# Fitting a minibinder to a pyridoxamine 5'-phosphate oxidase family protein

A lone valine sits among the arginines of a helix on our target, a pyridoxamine 5'-phosphate oxidase family protein from Yinghuangia sp. ASG 101. The binder is a helical protein of 69 residues.

Target sequence: MACDGSPVRLPRLMEASDTEAWRLLDRTEYGHAVVTLHGFPAVRPAGHLLDHDSLVVRTALPPDLLTTAGDRPSPLAYHVHEIDPTSGNGWEVTVLGLAEPIADPRAEARYRVSLPGWTHGHYDTVLRLHPHTVTGFRLGHPLSLVPDACPVGVR

Starting binder: SSALEKELGGDPEEVFNEVIGDIRKIKDPEKKRRYIRYPQRRARNLLARDPNNPAVQKALRQLNALARQ

Modelled complex:
Amino acid sequence: MACDGSPVRLPRLMEASDTEAWRLLDRTEYGHAVVTLHGFPAVRPAGHLLDHDSLVVRTALPPDLLTTAGDRPSPLAYHVHEIDPTSGNGWEVTVLGLAEPIADPRAEARYRVSLPGWTHGHYDTVLRLHPHTVTGFRLGHPLSLVPDACPVGVR
Amino acid sequence: SSALEKELGGDPEEVFNEVIGDIRKIKDPEKKRRYIRYPQRRARNLLARDPNNPAVQKALRQLNALARQ
């Protein structure tokens, strides 16, 4: 088929600024927490809200995951996305950092009223995620690109 | 302490008053509406299990009023 009849190109991952990534997180209510459980990745739905420079996350994980050997906070990734499965357009944000329990019981009680939650057995944990890295992507086509006459595979 | 106080991790009146106070400070109307949604549903669910709880009744009235603004 001629270049003019070529299929639509796949959408690209286009880096978003940290400011845009935080704005996208602030406009959403839930995502997924990723932890290591028994040596393997585990993914759980979670509710979130922003508190200054950190995320408060509510998820169905054992609370003892927040303590590690040597009394260090636990690594955690938090992921949010909105992707239209038809077009592939959308965005995603990933926050990598260290998670710790909420120290103040009054604050924990407020978060349990403020955030959606899911249970797994007896687990329903509220944690604070301290970001090390925030990575955001827009999914789609750059506005500055002129549509190619030929598909990328010609090159 | 009551079953509800244990579930919430505190006195229901104090917990809801603090949450509602925080919601009132939100200036962006769209963000405020999002932050009302879950506490409002939570209060409704709690009243379904404990219909005569005055603190939760009050909290639900306040959250419903905020949602109408």

That valine is the target's Val113, and its helix also carries Arg106, Ala109 and Arg110. The binder's second helix lies against these residues, while its third reaches across to the target's Asp26 to Glu29 stretch and the strand from His48 to Leu50.

All structures and effects described here come from computation, and none from experiment. Each step mutates the reference, meaning the best binder so far, and is compared with it.

## Step 1: Phe16Tyr

Phe16, in the binder's second helix, rests against the target's Val113. Adding a hydroxyl is predicted to be neutral, so the reference stands. Tyrosine keeps the same contact, and its hydroxyl finds no partner on the target.

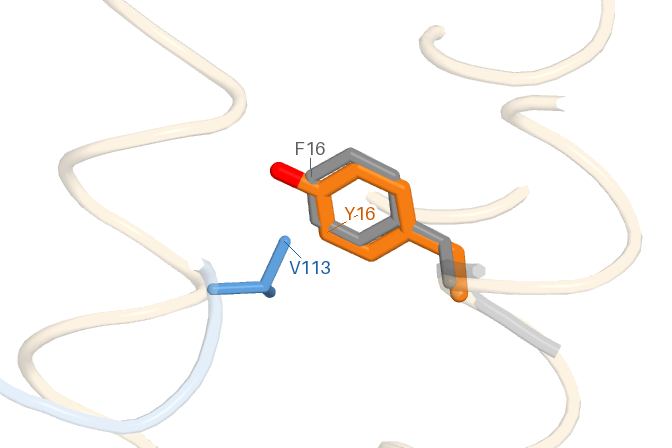
Phe16Tyr beside the target's Val113, with the old side chain in gray, the new one in orange and target residues in blue. These views use one predicted model apiece and draw its polar contacts as dashes; a bond that most other predictions lack is treated as absent in the text.

## Step 2: Phe16Leu and Asp22Tyr

Phe16 leans on the target's Val113, while Asp22 only grazes the target's Arg110. The pair is expected to hurt and is dropped. The model cannot place this binder reliably, so we cannot tell whether the lost ring, the added ring or both are responsible.

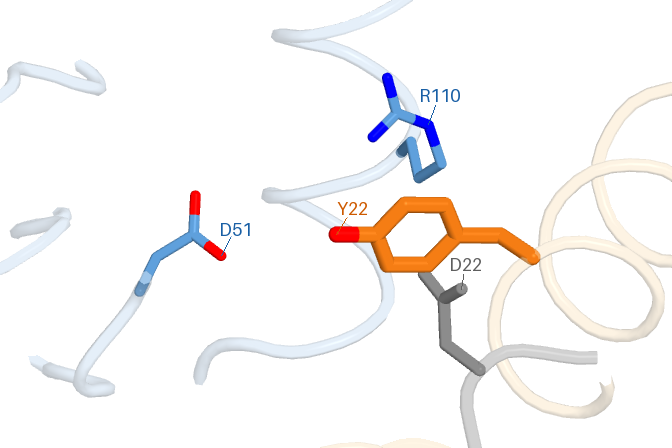
Asp22Tyr with the target's Asp51 and Arg110.

## Step 3: Val15Thr and Tyr38Arg

Val15 touches the target's Ala109 and Val113. Tyr38, in the third helix, covers the target from Val113 to Pro116. Together the mutations are predicted to be strongly beneficial, and both enter the reference.

Thr15 meets the target's Ala109 and Arg110. Arg38 hydrogen-bonds to the target backbone at Thr28 and His48 and lies against Glu29, Leu49 and Ser114. The binder's Arg34 and Tyr35 gain polar contacts with the target's Asp26, although binder Arg37 and Pro39 lose their contacts. Arginine's reach and hydrogen-bond donors plausibly suit this recess, but the gain belongs to the pair.

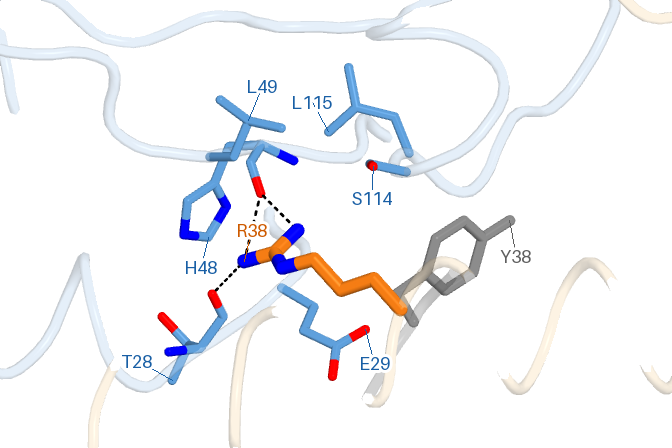
Tyr38Arg, with the old binder laid onto the new pose, among the target's Thr28, Glu29, His48, Leu49, Ser114 and Leu115.

## Step 4: Val19Tyr

The binder's Val19 nestles against the target's Arg110 and Val113. Tyrosine here is expected to hurt badly, and valine stays. No dependable arrangement of the complex emerges, probably because the ring is too large for the space between the helices.

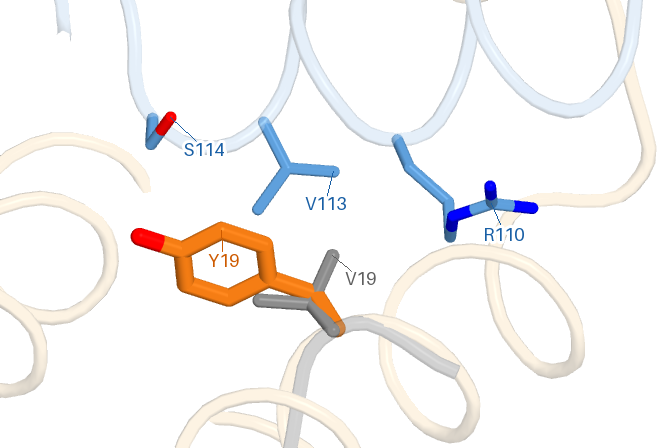
Val19Tyr near the target's Arg110, Val113 and Ser114.

## Step 5: Lys31Asn and Arg38Leu

Lys31 forms a salt bridge with the target's Asp26, and Arg38 bonds to the target backbone at Thr28 and His48. The combination is predicted to be highly deleterious and is discarded. The binder's position becomes uncertain. Two positive charges leave the third helix at once, and this step cannot separate their effects.

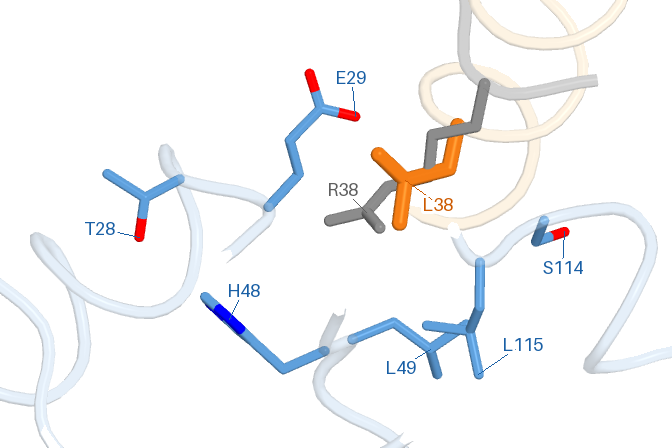
Arg38Leu amid the target's Thr28, Glu29, His48, Leu49, Ser114 and Leu115.

## Step 6: Leu8Lys and Glu18Val

Leu8, in the first helix, brushes the target's Ala109, Arg112 and Val113. Glu18 makes a salt bridge with the target's Arg110. These mutations are expected to hurt considerably, so neither is kept.

Lys8 makes no lasting target contact, and Val18 touches Arg110 without pairing with its charge. Lysine may be unwelcome beside the target's arginines, or β-branched valine may sit poorly in the binder helix.

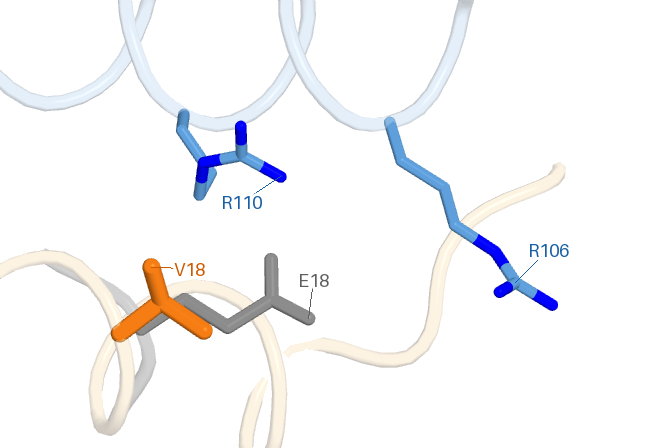
Glu18Val facing the target's Arg106 and Arg110.

## Step 7: Glu14Tyr and Asp22Met

In the reference, Glu14 forms a salt bridge with the target's Arg106, and Asp22 forms one with its Arg110. Replacing both is predicted to be very deleterious, and the reference is unchanged.

Tyr14 hydrogen-bonds to Arg106 and Met22 lies against Arg110, but both bridges disappear, as does the one from binder Lys31 to target Asp26. Trading two acids for bulky neutral groups may be too much beside this positive helix.

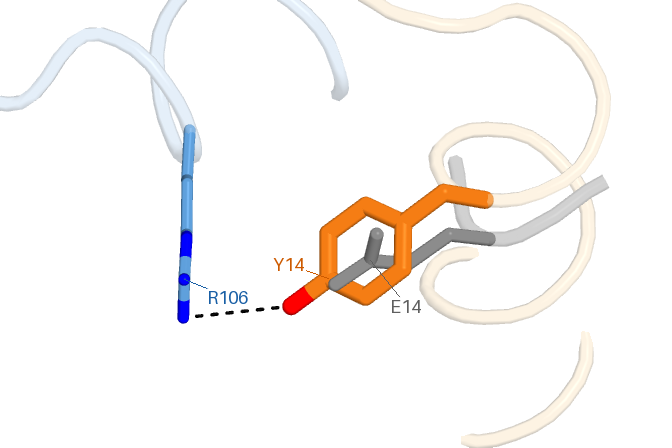
Glu14Tyr next to the target's Arg106.

## Step 8: Tyr35Asn

The binder's Tyr35 touches the target's Leu49 and hydrogen-bonds to its Asp26 and Leu50 backbone. Asparagine is predicted to be neutral and is not adopted. Asn35 has no persistent contact with the target, which suggests that even a well-connected residue can contribute little overall.

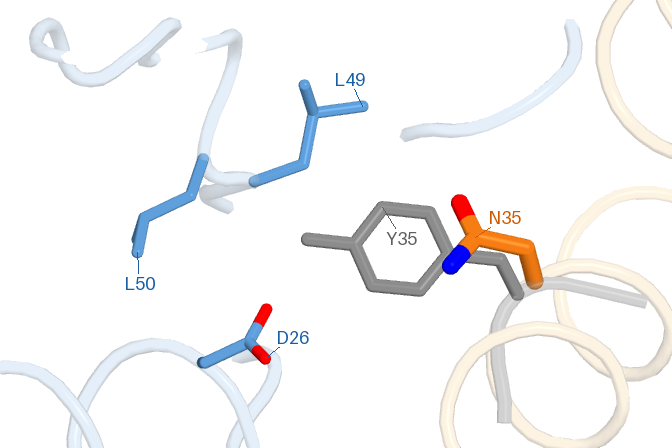
Tyr35Asn with the target's Asp26, Leu49 and Leu50.

## Step 9: Glu14Gln

Glu14 pairs with the target's Arg106, and glutamine offers a similar shape without the charge. The mutation is expected to help and joins the reference. Gln14 lies against Arg106 with no salt bridge. The contacts do not explain the gain, though they suggest that this particular bridge is dispensable.

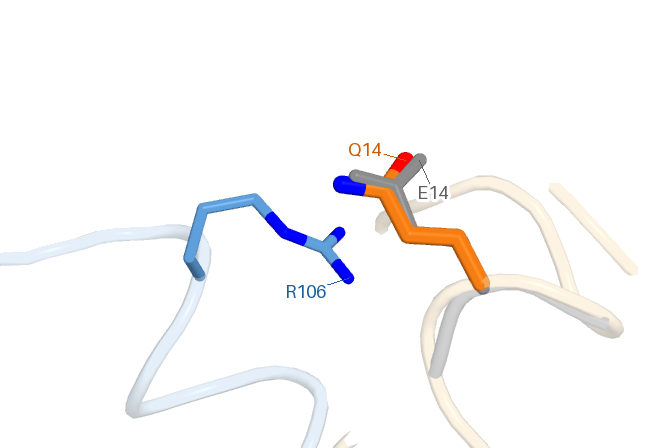
Glu14Gln alongside the target's Arg106.

## Step 10: Arg34Phe

The binder's Arg34 engages the target's Asp26 through a salt bridge and a backbone hydrogen bond, while lying against the like-charged target Arg27. Phenylalanine is predicted to be deleterious, so arginine remains. The ring spreads over the target's Arg27, Thr28 and Glu29, which apparently does not repay the lost bonds to Asp26.

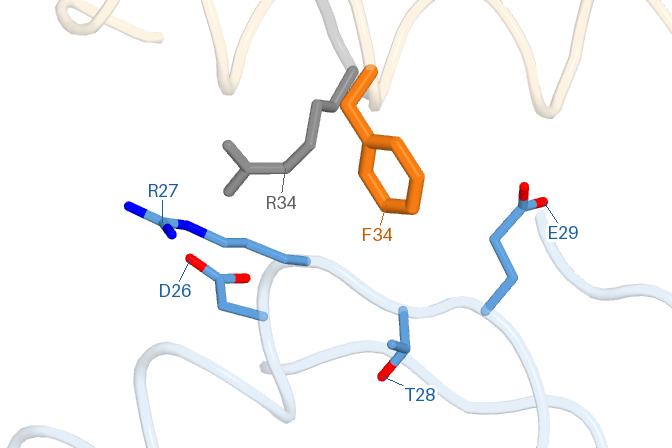
Arg34Phe by the target's Asp26, Arg27, Thr28 and Glu29.

## Step 11: Val19Ala and Lys31Arg

Val19 contacts the target's Arg110 and Val113, and Lys31 pairs with its Asp26. The predicted effect is neutral, and the reference carries on.

Ala19 hardly reaches its neighbors, while Arg31 keeps the bridge and adds a hydrogen bond to the target's Leu50 backbone. Either both mutations are mild or they offset each other. Position 19 seems to tolerate shrinking better than growing.

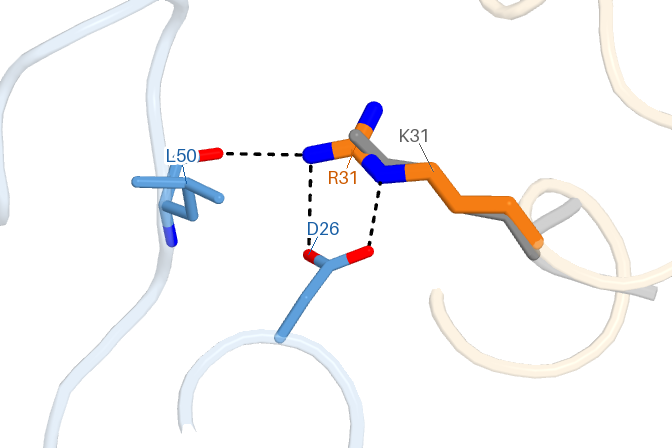
Lys31Arg with the target's Asp26 and Leu50.

## Step 12: Arg38Leu

This time Arg38, with its bonds to the target backbone at Thr28 and His48, is replaced alone. Leucine is expected to hurt severely and is rejected. Again the model finds no trustworthy placement, so this mutation could account for step 5 by itself. Leucine is shorter and has no side-chain donors, suggesting that the recess needs a long polar group.

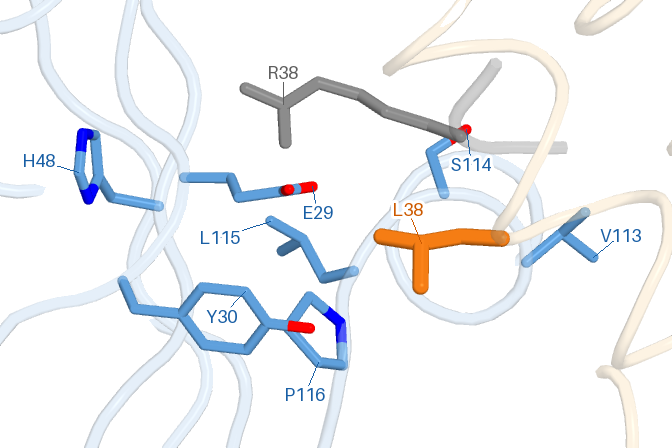
Arg38Leu near the target's Glu29, Tyr30, His48 and Val113 to Pro116.

## Step 13: Arg34Lys

Arg34 binds both the side chain and the backbone of the target's Asp26, and lysine preserves its charge. The swap is predicted to be deleterious and is not retained.

Lys34 keeps the salt bridge but loses the backbone bond and the contact with target Arg27. The binder's Glu30 and Lys31 also lose their bridges, to the target's Arg27 and Asp26 respectively. Taken with step 10, this suggests that arginine's broad guanidinium group matters beyond its charge.

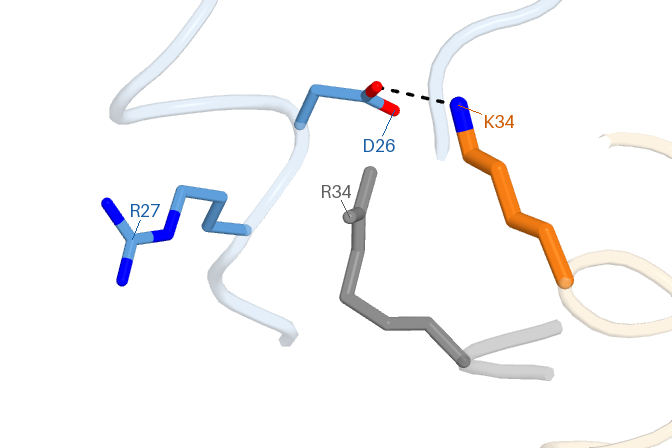
Arg34Lys opposite the target's Asp26 and Arg27.

## Step 14: Arg42Ser

The binder's Arg42 touches the target's Val113 and hydrogen-bonds to its backbone at Arg112 and Leu115, close to the target's Arg58. Serine is predicted to be beneficial and becomes part of the reference.

Ser42 still touches Val113 and now bonds to its backbone. Binder Thr15 also reaches Val113, while binder Tyr35 loses the target's Leu49 and Leu50. Relief from repulsion with Arg58 is a likely reason for the gain.

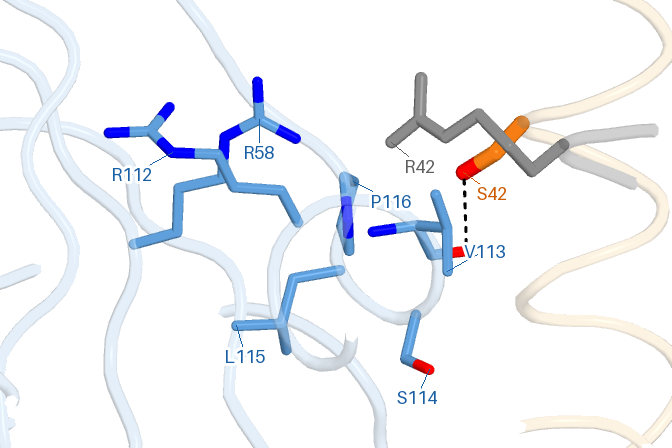
Arg42Ser with the target's Arg58 and Arg112 to Pro116.

## Step 15: Gln14Glu and Glu18Ala

Gln14 now hydrogen-bonds to the target's Arg106, while Glu18 bridges to both Arg106 and Arg110. The pair is expected to make little difference, leaving the reference as it is.

Glu14 restores its bridge to Arg106, and Ala18 simply touches Arg110. The acid at 14 may compensate for the one removed at 18, so glutamate at 18 does not appear essential.

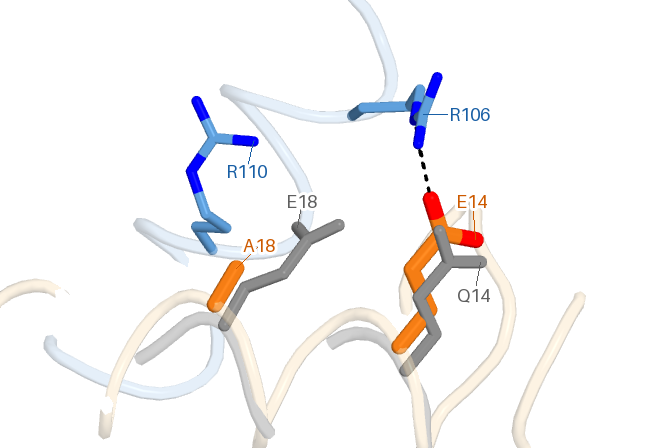
Gln14Glu and Glu18Ala facing the target's Arg106 and Arg110.

## Step 16: Glu18Trp

Glu18, paired with the target's Arg106 and Arg110, gives way to the largest side chain. A strongly deleterious effect is predicted, and glutamate stays. Trp18 lies against both arginines but cannot balance their charge. Since alanine was tolerated alongside Glu14, the likely trouble is bulk, the absence of an acid at either position, or both.

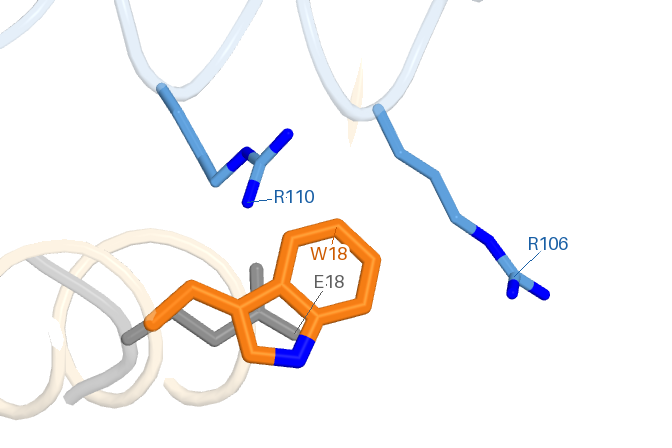
Glu18Trp against the target's Arg106 and Arg110.

## Step 17: Thr15Val and Ser42Arg

Thr15 touches the target's Ala109, Arg110 and Val113, and Ser42 bonds to the Val113 backbone. Restoring both starting residues is expected to hurt greatly, so the reference holds.

Val15 reaches only Ala109, and Arg42 again sits near the target's Arg58. Some contacts are gained elsewhere, but evidently they do not compensate. The result agrees with step 14 and hints that threonine contributes too, although position 15 is never changed alone.

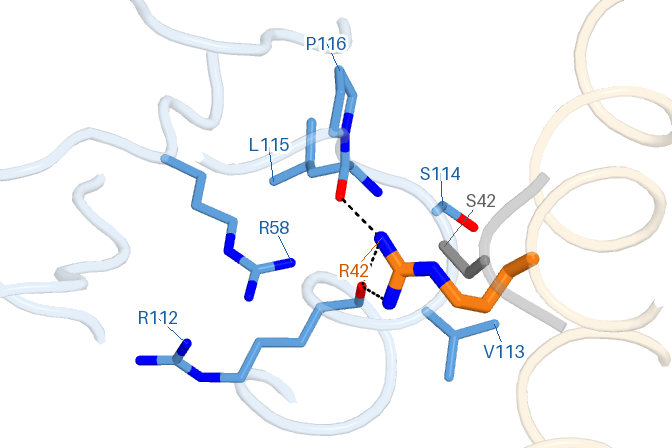
Ser42Arg with the target's Arg58 and Arg112 to Pro116.

## What this target wants from a binder

The best design is the reference from step 14, carrying Glu14Gln, Val15Thr, Tyr38Arg and Arg42Ser. It is predicted to be far better than the start, and its interface is modelled with confidence.

Final binder: SSALEKELGGDPEQTFNEVIGDIRKIKDPEKKRRYIRRPQRSARNLLARDPNNPAVQKALRQLNALARQ

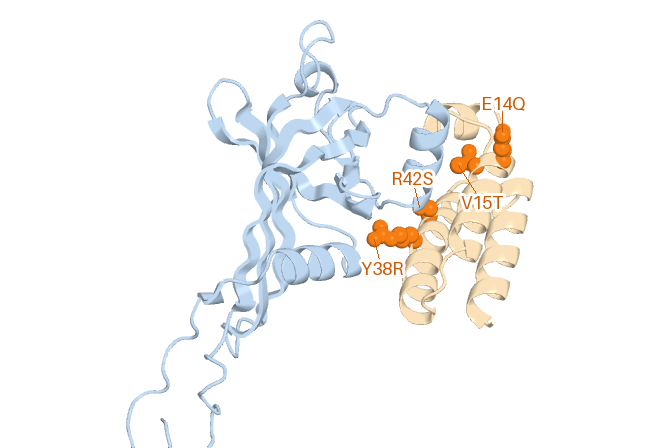
The whole final complex, with the target in pale blue, the binder in pale orange and side chains that differ from the start as orange spheres.

On the binder's third helix, the predictions favor arginine at 38, reaching the target backbone at Thr28 and His48, and arginine at 34, engaging the target's Asp26. Position 42 does better with a small polar residue than with a positive charge near the target's Arg58. Position 35 is forgiving, and position 31 appears to accept lysine or arginine.

On the second helix, the predictions favor surrounding the target's Val113 with threonine at 15, an aromatic ring at 16 and a small hydrophobic residue at 19. Facing the target's Arg106 and Arg110, glutamine at 14 with glutamate at 18 does well, as does glutamate at 14 with alanine at 18.

The predictions argue against bulky rings at binder positions 18 and 19, leucine at 38, and phenylalanine or even lysine at 34.